Q: What is the target? Here is its sequence: MSERLRWHVVRTKPRQETIALTNLQRQGYETFLPQYRTTIGKRRKPATVPLFPGYIFVGIQPAQQAYDPIRSTFGTLGLVRFGDRIPALPQHIIDTLRERERRILHPQATHFAPGDTVLIVDGPFAGLNGIFQVASGSERVRILLDLLGRTVTATVDKANIAPRP
And here is the starting binder, a nanobody: QVQLVESGGGLVQAGGSLRLSCAASGYTSSINVMGWFRQAPGKEREGVAAMNSVIGFTLYADSVKGRFTISRDKGKNTVYLQMDSLKPEDTATYYCAASTSVFFEDEFDHWGQGTQVTVSS

A model of the two together, with the target as the first chain:
């Protein structure tokens, strides 16, 4: 049954990702809300937040489940579309996101060397790959990001990077 | 303040090929998705192909799968649409689009002016 899932993206109301997830689960849909750890506010309190705010993933068995109830589910704004179609994500993208989330939420101790590929696990670039360059003081590192074919240098907290899978 | 400029359209015989280019300029650091749409006369605009750089995948309309390939020039802000095995029904104005959203949506923020592709039988 789960091996025949069609994965789609659902847009949620702001900060209602968990509510939408729970309500879709109650209807029997498979769901996935990837998250990461961060600090929130001026006091830097720890939190686990959605990797893609305003979006969740839903797995649908199209022979057995309808699409229509998703639009009327509390917390949702509807299925993400490309033109007049509802695109399905390849299963390997979902699998990759699950593995990356597992690494982010359960990090292992790692020594980074210049040139290592790293995963950014927090902040506005969470989920992107970068290239470790150098430590910048005791708590920060400098990394290179490949953003739409541009190389961008960023300084981020050491706690915000992890080994690339 | 992003500008998108398409090029490479034209007239081609059925079975032929064309390569469309879309150069992005201006403040492009927040662009997460680039893609191609098309609109034939009297029809609604439809999505053709898109590339999501945040999660690293591409998407194609069923009508073009296996014939069209979207790609990007690394180090430049240029996206391509390689169109092979062209059919008369591919005749349309092709538009480049870009989005700051993480996923594909009707909410593409930036659009080019379009380039005409005409496929003769």
């Amino acid at each position: 049954m789960s091996e025949r899932l069609r994965w789609h993206v659902v847009r949620t109301k702001p900060r209602q990702e968990t509510i939408a997830l729970t309500n879709l689960q109650r209807q029997g849909y498979e769901t996935f809300l990837p998250q990461y750890r961060t600090t929130i506010g001026k006091r830097r309190k720890p939190a686990t937040v959605p990797l893609f705010p305003g979006y969740i993933f839903v797995g649908i068995q199209p022979a057995q489940q309808a699409y229509d109830p998703i639009r009327s589910t509390f917390g949702t704004l509807g299925l993400v579309r490309f033109g007049d179609r509802i695109p399905a994500l390849p299963q390997h993208i979902i699998d990759t996101l699950r593995e990356r989330e597992r690494r982010i939420l359960h990090p292992q101790a790692t020594h980074f060397a210049p040139g290592d590929t790293v995963l950014i696990v927090d902040g506005p670039f969470a989920g992107l790959n970068g290239i470790f360059q150098v430590a910048s003081g005791s708590e920060r590192v400098r990394i290179l990001l490949d953003l739409l074919g541009r190389t961008v240098t960023a300084t981020v907290d050491k706690a915000n990077i992890a080994p690339r899978p | 303040q992003v500008q998108l400029v398409e090029s490479g359209g034209g007239l081609v015989q059925a079975g032929g090929s064309l390569r469309l280019s879309c150069a992005a300029s201006g403040y492009t650091s927040s662009i997460n998705v680039m893609g191609w749409f098309r609109q034939a006369p009297g029809k609604e605009r439809e999505g053709v192909a898109a590339m999501n750089s945040v999660i690293g995948f591409t998407l194609y309309a069923d009508s073009v799968k296996g014939r069209f390939t979207i790609s990007r020039d690394k180090g430049k802000n240029t996206v391509y649409l390689q169109m092979d095995s062209l059919k008369p029904e591919d005749t349309a104005t092709y538009y480049c689009a870009a989005s700051t959203s993480v996923f594909f949506e009707d909410e593409f923020d930036h659009w080019g002016q379009g380039t005409q592709v005409t496929v003769s039988s």

A: The target is NusG from Thiohalocapsa, a bacterial transcription termination and antitermination protein. Every structure and outcome discussed here is computed from models of the complex, and none is measured.

Q: What is the site like, and how does the nanobody sit on it?

A: It is largely hydrophobic, with arginines alongside. Residues are numbered sequentially along each chain, with no antibody scheme. The binder's CDR3 places Phe103 among the target's Val9, Phe52, Tyr55 and Phe57, while CDR2 lies against the target's Phe82, Pro87, Leu89, Pro90 and Ile93. In CDR1, Ile31 meets the target's Leu148. The binder's Glu105 and Asp62 form salt bridges with Arg11 and Arg85, respectively. This design is the initial incumbent, the best so far, on which a variant is built and against which it is judged.

Q: What happens with leucine in place of Ser53, in CDR2?

A: The variant is about as good a predicted binder as the incumbent. Neither serine nor leucine holds a lasting contact with the target, so the added hydrophobic surface seems to find no partner. The binder's Glu105 gains packing against Arg11 and Val80, without evident benefit. Ser53 stays.

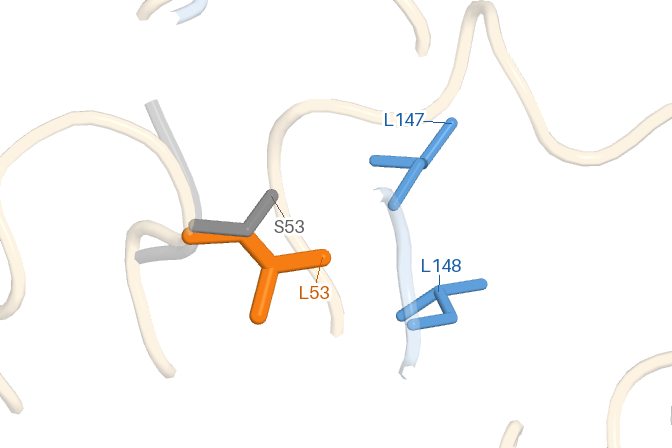
Leucine (orange) in place of the binder's Ser53 (gray), with the target's Leu147 and Leu148 in blue. In every panel, a dashed line is a polar contact in that particular model; only those that persist from model to model count as bonds in the text.

Q: And isoleucine in place of Ala50, also in CDR2?

A: It makes neither a better nor a poorer predicted binder. Isoleucine rests on the target's Phe82, as alanine does. The binder's Phe104 gains contact with Val80, but its framework Phe37 loses Phe82, so the larger side chain may simply trade one contact for another. The mutation is dropped.

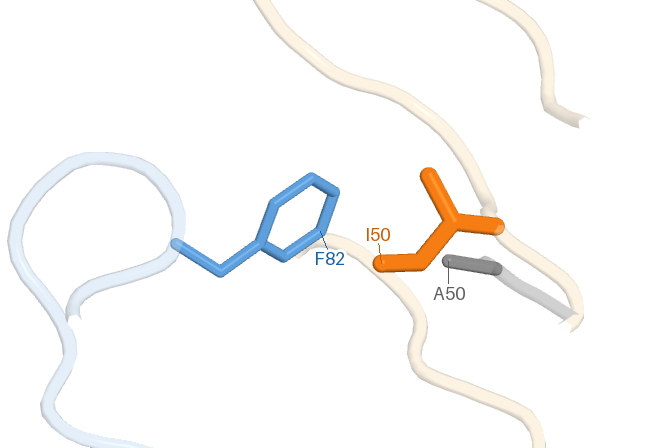
Isoleucine in place of the binder's Ala50, beside the target's Phe82.

Q: What about alanine in place of Asp106, in CDR3?

A: The prediction is essentially unchanged. Aspartate hydrogen-bonds to the backbone of the target's Gly83, whereas alanine only grazes Arg81, and the binder shifts its position. That bond appears dispensable in this design, but removing it brings no gain, so Asp106 remains.

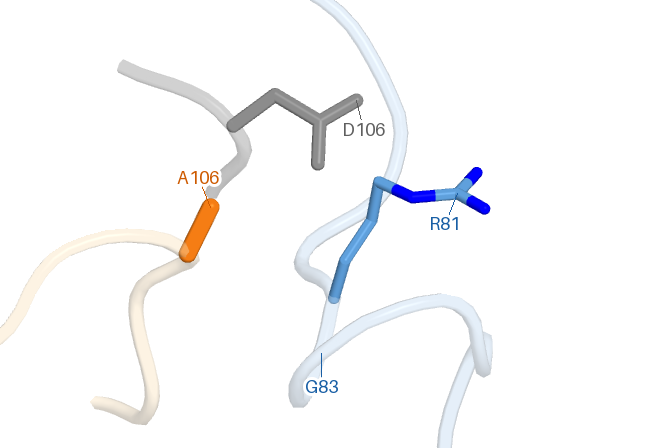
Alanine in place of the binder's Asp106, with the target's Arg81 and Gly83.

Q: How does isoleucine in place of Leu59, in CDR2, fare?

A: As a predicted binder, it is level with the incumbent. Isoleucine keeps leucine's contacts with the target's Phe82 and Pro87 and adds Arg85. The pose moves, and the binder's Phe104 also reaches Pro87. Either aliphatic shape seems to suit this surface, and the incumbent stands.

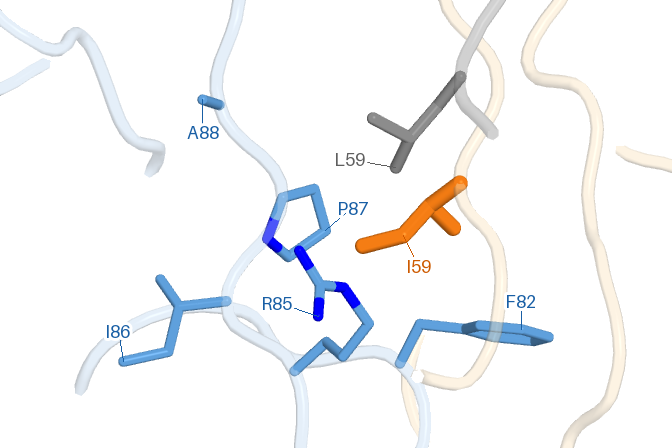
Isoleucine in place of the binder's Leu59, with the target's Phe82, Arg85 and Pro87 among the residues drawn.

Q: What does arginine in place of Ser53 do?

A: It yields a comparable predicted binder. Where serine has no stable contact, arginine just brushes the target's Asn129 and Arg164 and forms no salt bridge. Taken with the leucine variant, this suggests that the position is too loosely engaged for its chemistry to matter much. Serine is retained.

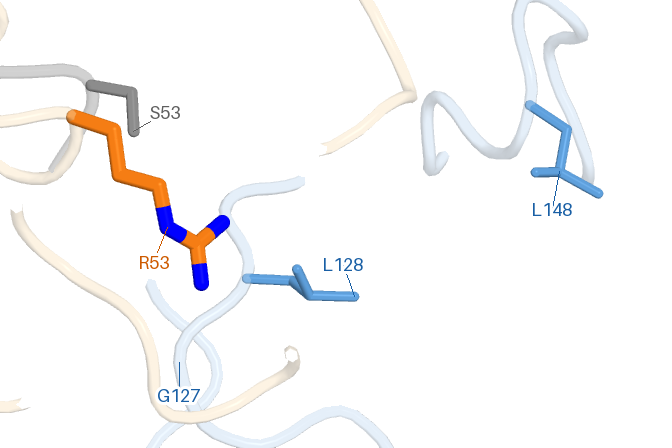
Arginine in place of the binder's Ser53, with the target's Gly127, Leu128 and Leu148.

Q: And leucine in place of Phe104, in CDR3?

A: There is no appreciable change in predicted binding. The phenyl ring only skims the target's Val80, Arg81 and Phe82, and leucine skims Val80 and Arg81, so there is probably little packing to lose. The binder's Ser53 picks up Leu148, but the incumbent keeps its place.

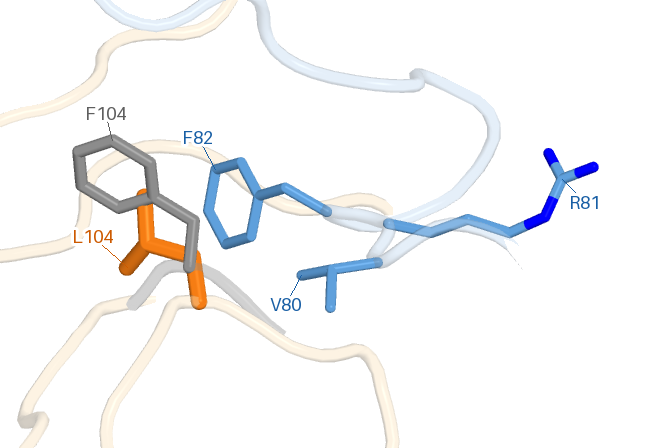
Leucine in place of the binder's Phe104, near the target's Val80, Arg81 and Phe82.

Q: What comes of leucine in place of Ser30, in CDR1?

A: This variant is a better predicted binder. Serine makes no lasting contact, while leucine lies against the target's Gly130 and Ile131. Glycine leaves its backbone exposed and isoleucine offers a nonpolar neighbor, a plausible seat for an aliphatic side chain. The binder also repositions: its Tyr27 settles on Leu144 and Thr151, and the backbone of its Val54 hydrogen-bonds to Arg100. The gain may come from this whole rearrangement as much as from leucine's own contacts. The variant becomes the incumbent.

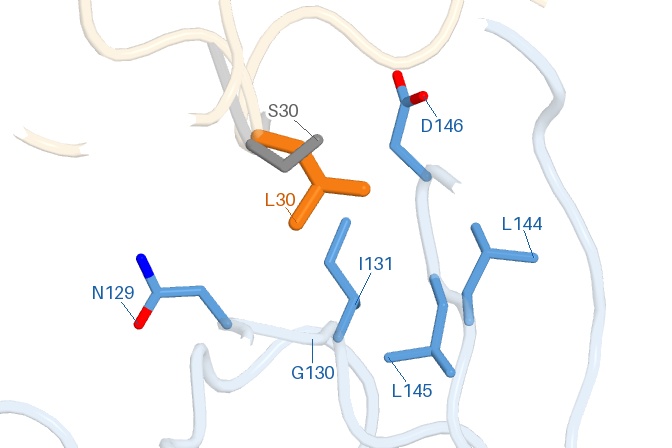
Leucine in place of the binder's Ser30, with the old binder laid onto the new pose and the target's Asn129 to Ile131 and Leu144 to Asp146 drawn.

Q: What about leucine in place of Phe103, in CDR3?

A: It is a similar predicted binder to the new incumbent. Phenylalanine contacts the target's Val9, Phe52, Tyr55 and Phe57; leucine holds the aromatic residues but loses Val9. The cluster apparently accepts a smaller hydrophobic side chain, with no advantage here, so the mutation is not carried forward.

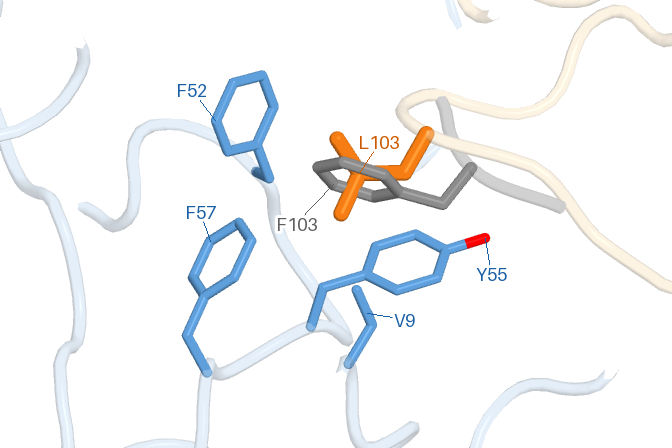
Leucine in place of the binder's Phe103, among the target's Val9, Phe52, Tyr55 and Phe57.

Q: And tryptophan in place of the binder's Phe57, in CDR2?

A: A better predicted binder results. Phenylalanine lies on the target's Leu89, Pro90 and Ile93. Tryptophan gives up Pro90, keeps the others, extends to Val9, Pro87 and Ala88, and hydrogen-bonds to the Ala88 backbone. An indole offers both a broader hydrophobic face and an NH donor that phenylalanine lacks, which likely outweighs the loss of the bond between the binder's Val54 and Arg100. The incumbent now carries Leu30 and Trp57.

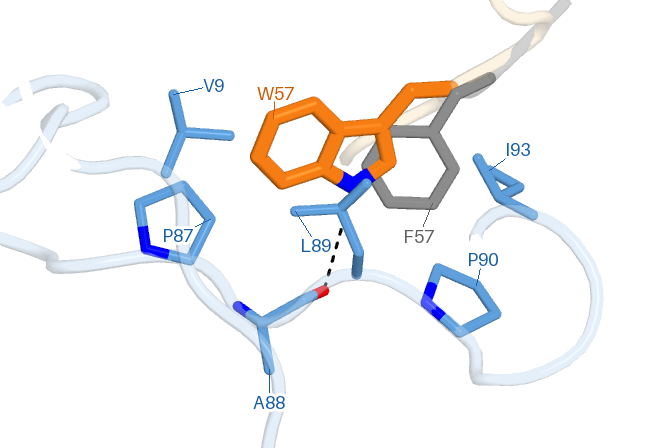
Tryptophan in place of the binder's Phe57, with the target's Val9, Pro87 to Pro90 and Ile93.

Q: How does histidine in place of Phe103 compare?

A: The two are about equal as predicted binders. Histidine retains the target's Phe52 and Tyr55, and its backbone hydrogen-bonds to Tyr55, but Val9 and Phe57 are lost. Elsewhere, the binder's Ser29 and Asn32 gain hydrogen bonds to Thr117 and Asn129, respectively, its Val102 leaves Phe52, and its Lys65 approaches the similarly charged Arg85. New polar bonds may offset the thinner packing. Histidine is not adopted.

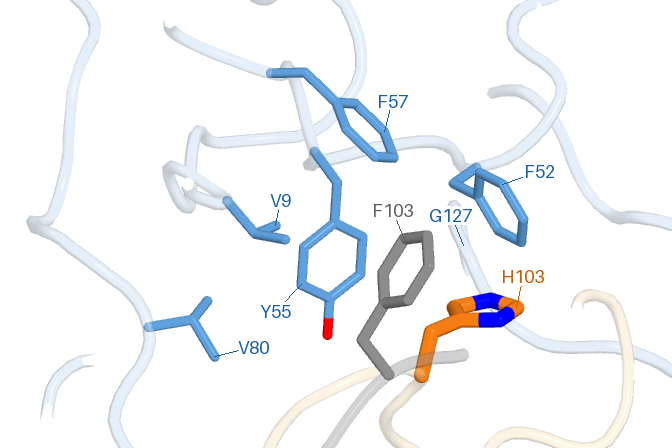
Histidine in place of the binder's Phe103, with target residues including Val9, Phe52, Tyr55 and Phe57.

Q: What happens with leucine in place of Ile55, in CDR2?

A: That makes a poorer predicted binder. Both isomers touch the target's Phe52, Ile93 and Leu97, and the variant even adds a hydrogen bond from the binder's Asn32 to Arg164 and contact between Trp57 and Pro90. The contacts do not account for the decline. Isoleucine's branch near the backbone may fit the space or steady the loop better. Ile55 stays.

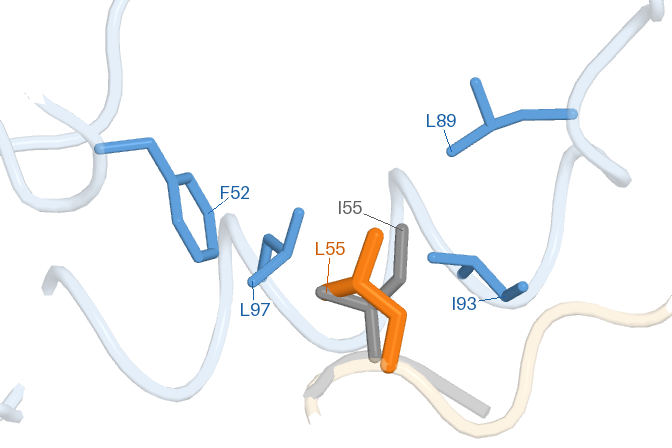
Leucine in place of the binder's Ile55, with the target's Phe52, Leu89, Ile93 and Leu97.

Q: And valine in place of Gly56, next along the loop?

A: The variant is a poorer predicted binder than the incumbent. Glycine and valine each only graze the target's Ile93, so the interface offers no explanation. Glycine can adopt backbone angles that are costly for valine, and this loop may need them. Gly56 is kept.

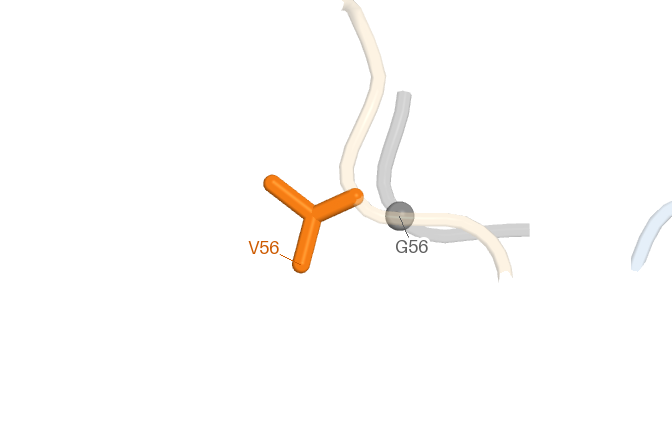
Valine in place of the binder's Gly56, with no target residue close enough to be drawn.

Q: What does threonine in place of Val54, in CDR2, do?

A: Predicted binding stays about the same. Threonine has much the shape of valine and likewise rests on the target's Phe52, although the binder's Ile55 loses Leu97. A hydroxyl seems tolerable here but forms no bond with the target. The incumbent is unchanged.

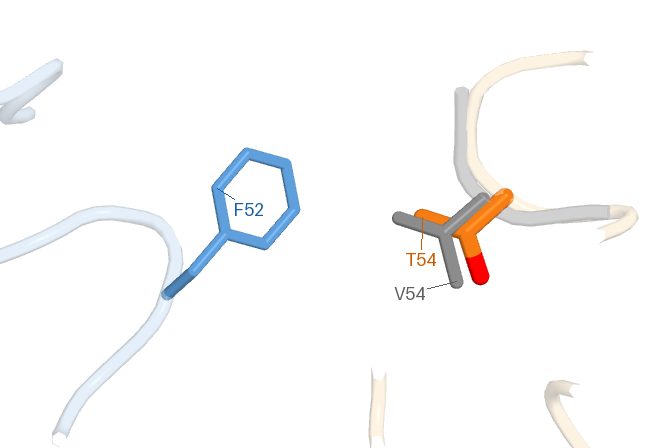
Threonine in place of the binder's Val54, beside the target's Phe52.

Q: What about leucine in place of Phe103, now with Trp57 present?

A: In this setting it is a better predicted binder. Leucine keeps all of phenylalanine's partners, the target's Phe52, Tyr55 and Phe57 and, this time, Val9. The binder's Ser101 and the backbone of its Phe104 gain hydrogen bonds to Tyr55, and Phe104 settles against Val80, though Tyr27 loses a contact with Ile131.

Trp57 is the only sequence difference from the earlier leucine variant, and it too touches Val9. With that larger ring nearby, a compact but still hydrophobic residue may let CDR3 seat more closely. This variant becomes the incumbent.

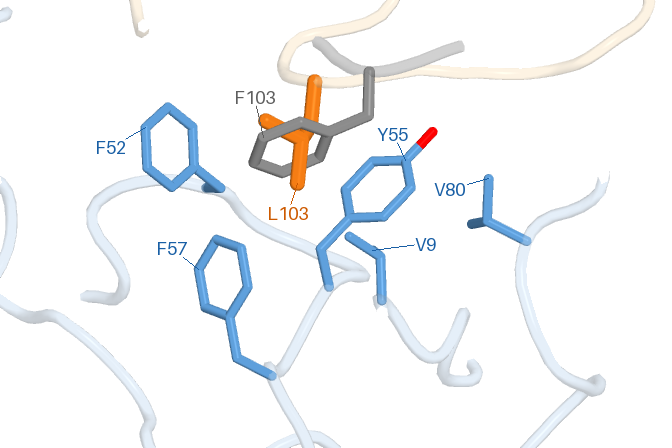
Leucine in place of the binder's Phe103, with the target's Val9, Phe52, Tyr55, Phe57 and Val80.

Q: And tryptophan in place of Tyr27, in CDR1?

A: It is a far poorer predicted binder. Tyrosine lies on the target's Leu144 and Thr151, whereas tryptophan finds no stable contact. The losses spread: the binder's Leu30 leaves Leu145, Val102 leaves Tyr55, and Asp106 leaves Phe82. The bulkier ring probably cannot occupy tyrosine's seat and disturbs the wider fit. Tyr27 remains.

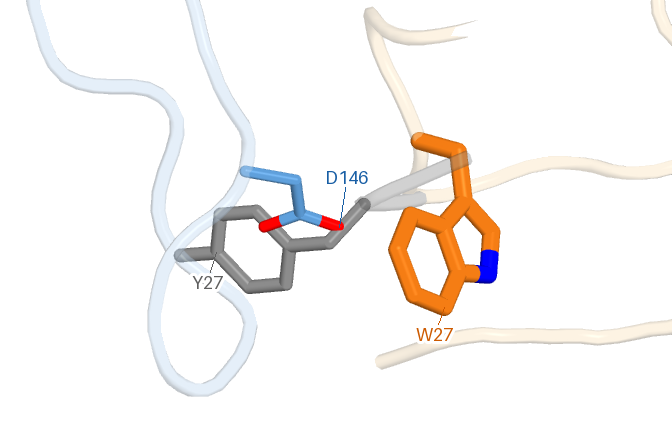
Tryptophan in place of the binder's Tyr27, with the old binder laid onto the new pose and the target's Asp146 drawn.

Q: Which design is best overall?

A: The one combining Leu30, Trp57 and Leu103. It is a far better predicted binder than the starting nanobody, and its interface is modelled with confidence.
Its sequence is: QVQLVESGGGLVQAGGSLRLSCAASGYTSLINVMGWFRQAPGKEREGVAAMNSVIGWTLYADSVKGRFTISRDKGKNTVYLQMDSLKPEDTATYYCAASTSVLFEDEFDHWGQGTQVTVSS

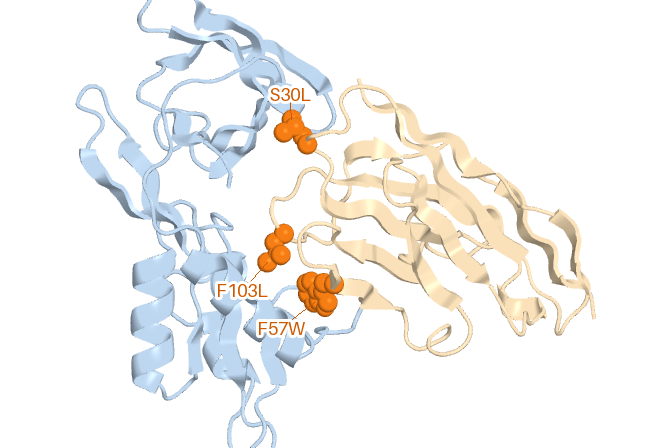
The whole final complex, with the target in pale blue, the binder in pale orange and the side chains that differ from the start as orange spheres.

Q: So what does this target want from a binder?

A: The predictions favor well-fitted hydrophobic side chains from all three CDRs. In CDR1, that means leucine at 30, against the target's Gly130, Ile131 and Leu145, and tyrosine at 27, on Leu144 and Thr151. In CDR2, it means isoleucine at 55, on Phe52, Ile93 and Leu97, and tryptophan at 57, covering a nonpolar patch while bonding to the Ala88 backbone. In CDR3, leucine at 103 suits the target's aromatic cluster once Trp57 is present, with neighboring residues hydrogen-bonding to Tyr55. The binder's Asp62 and Glu105 keep their salt bridges to Arg85 and Arg11, though no variant tests their worth.

The substitutions tried at binder positions 50, 53, 54, 59, 104 and 106 make little predicted difference. The predictions advise against leucine at 55, valine in place of Gly56 and, above all, tryptophan at 27.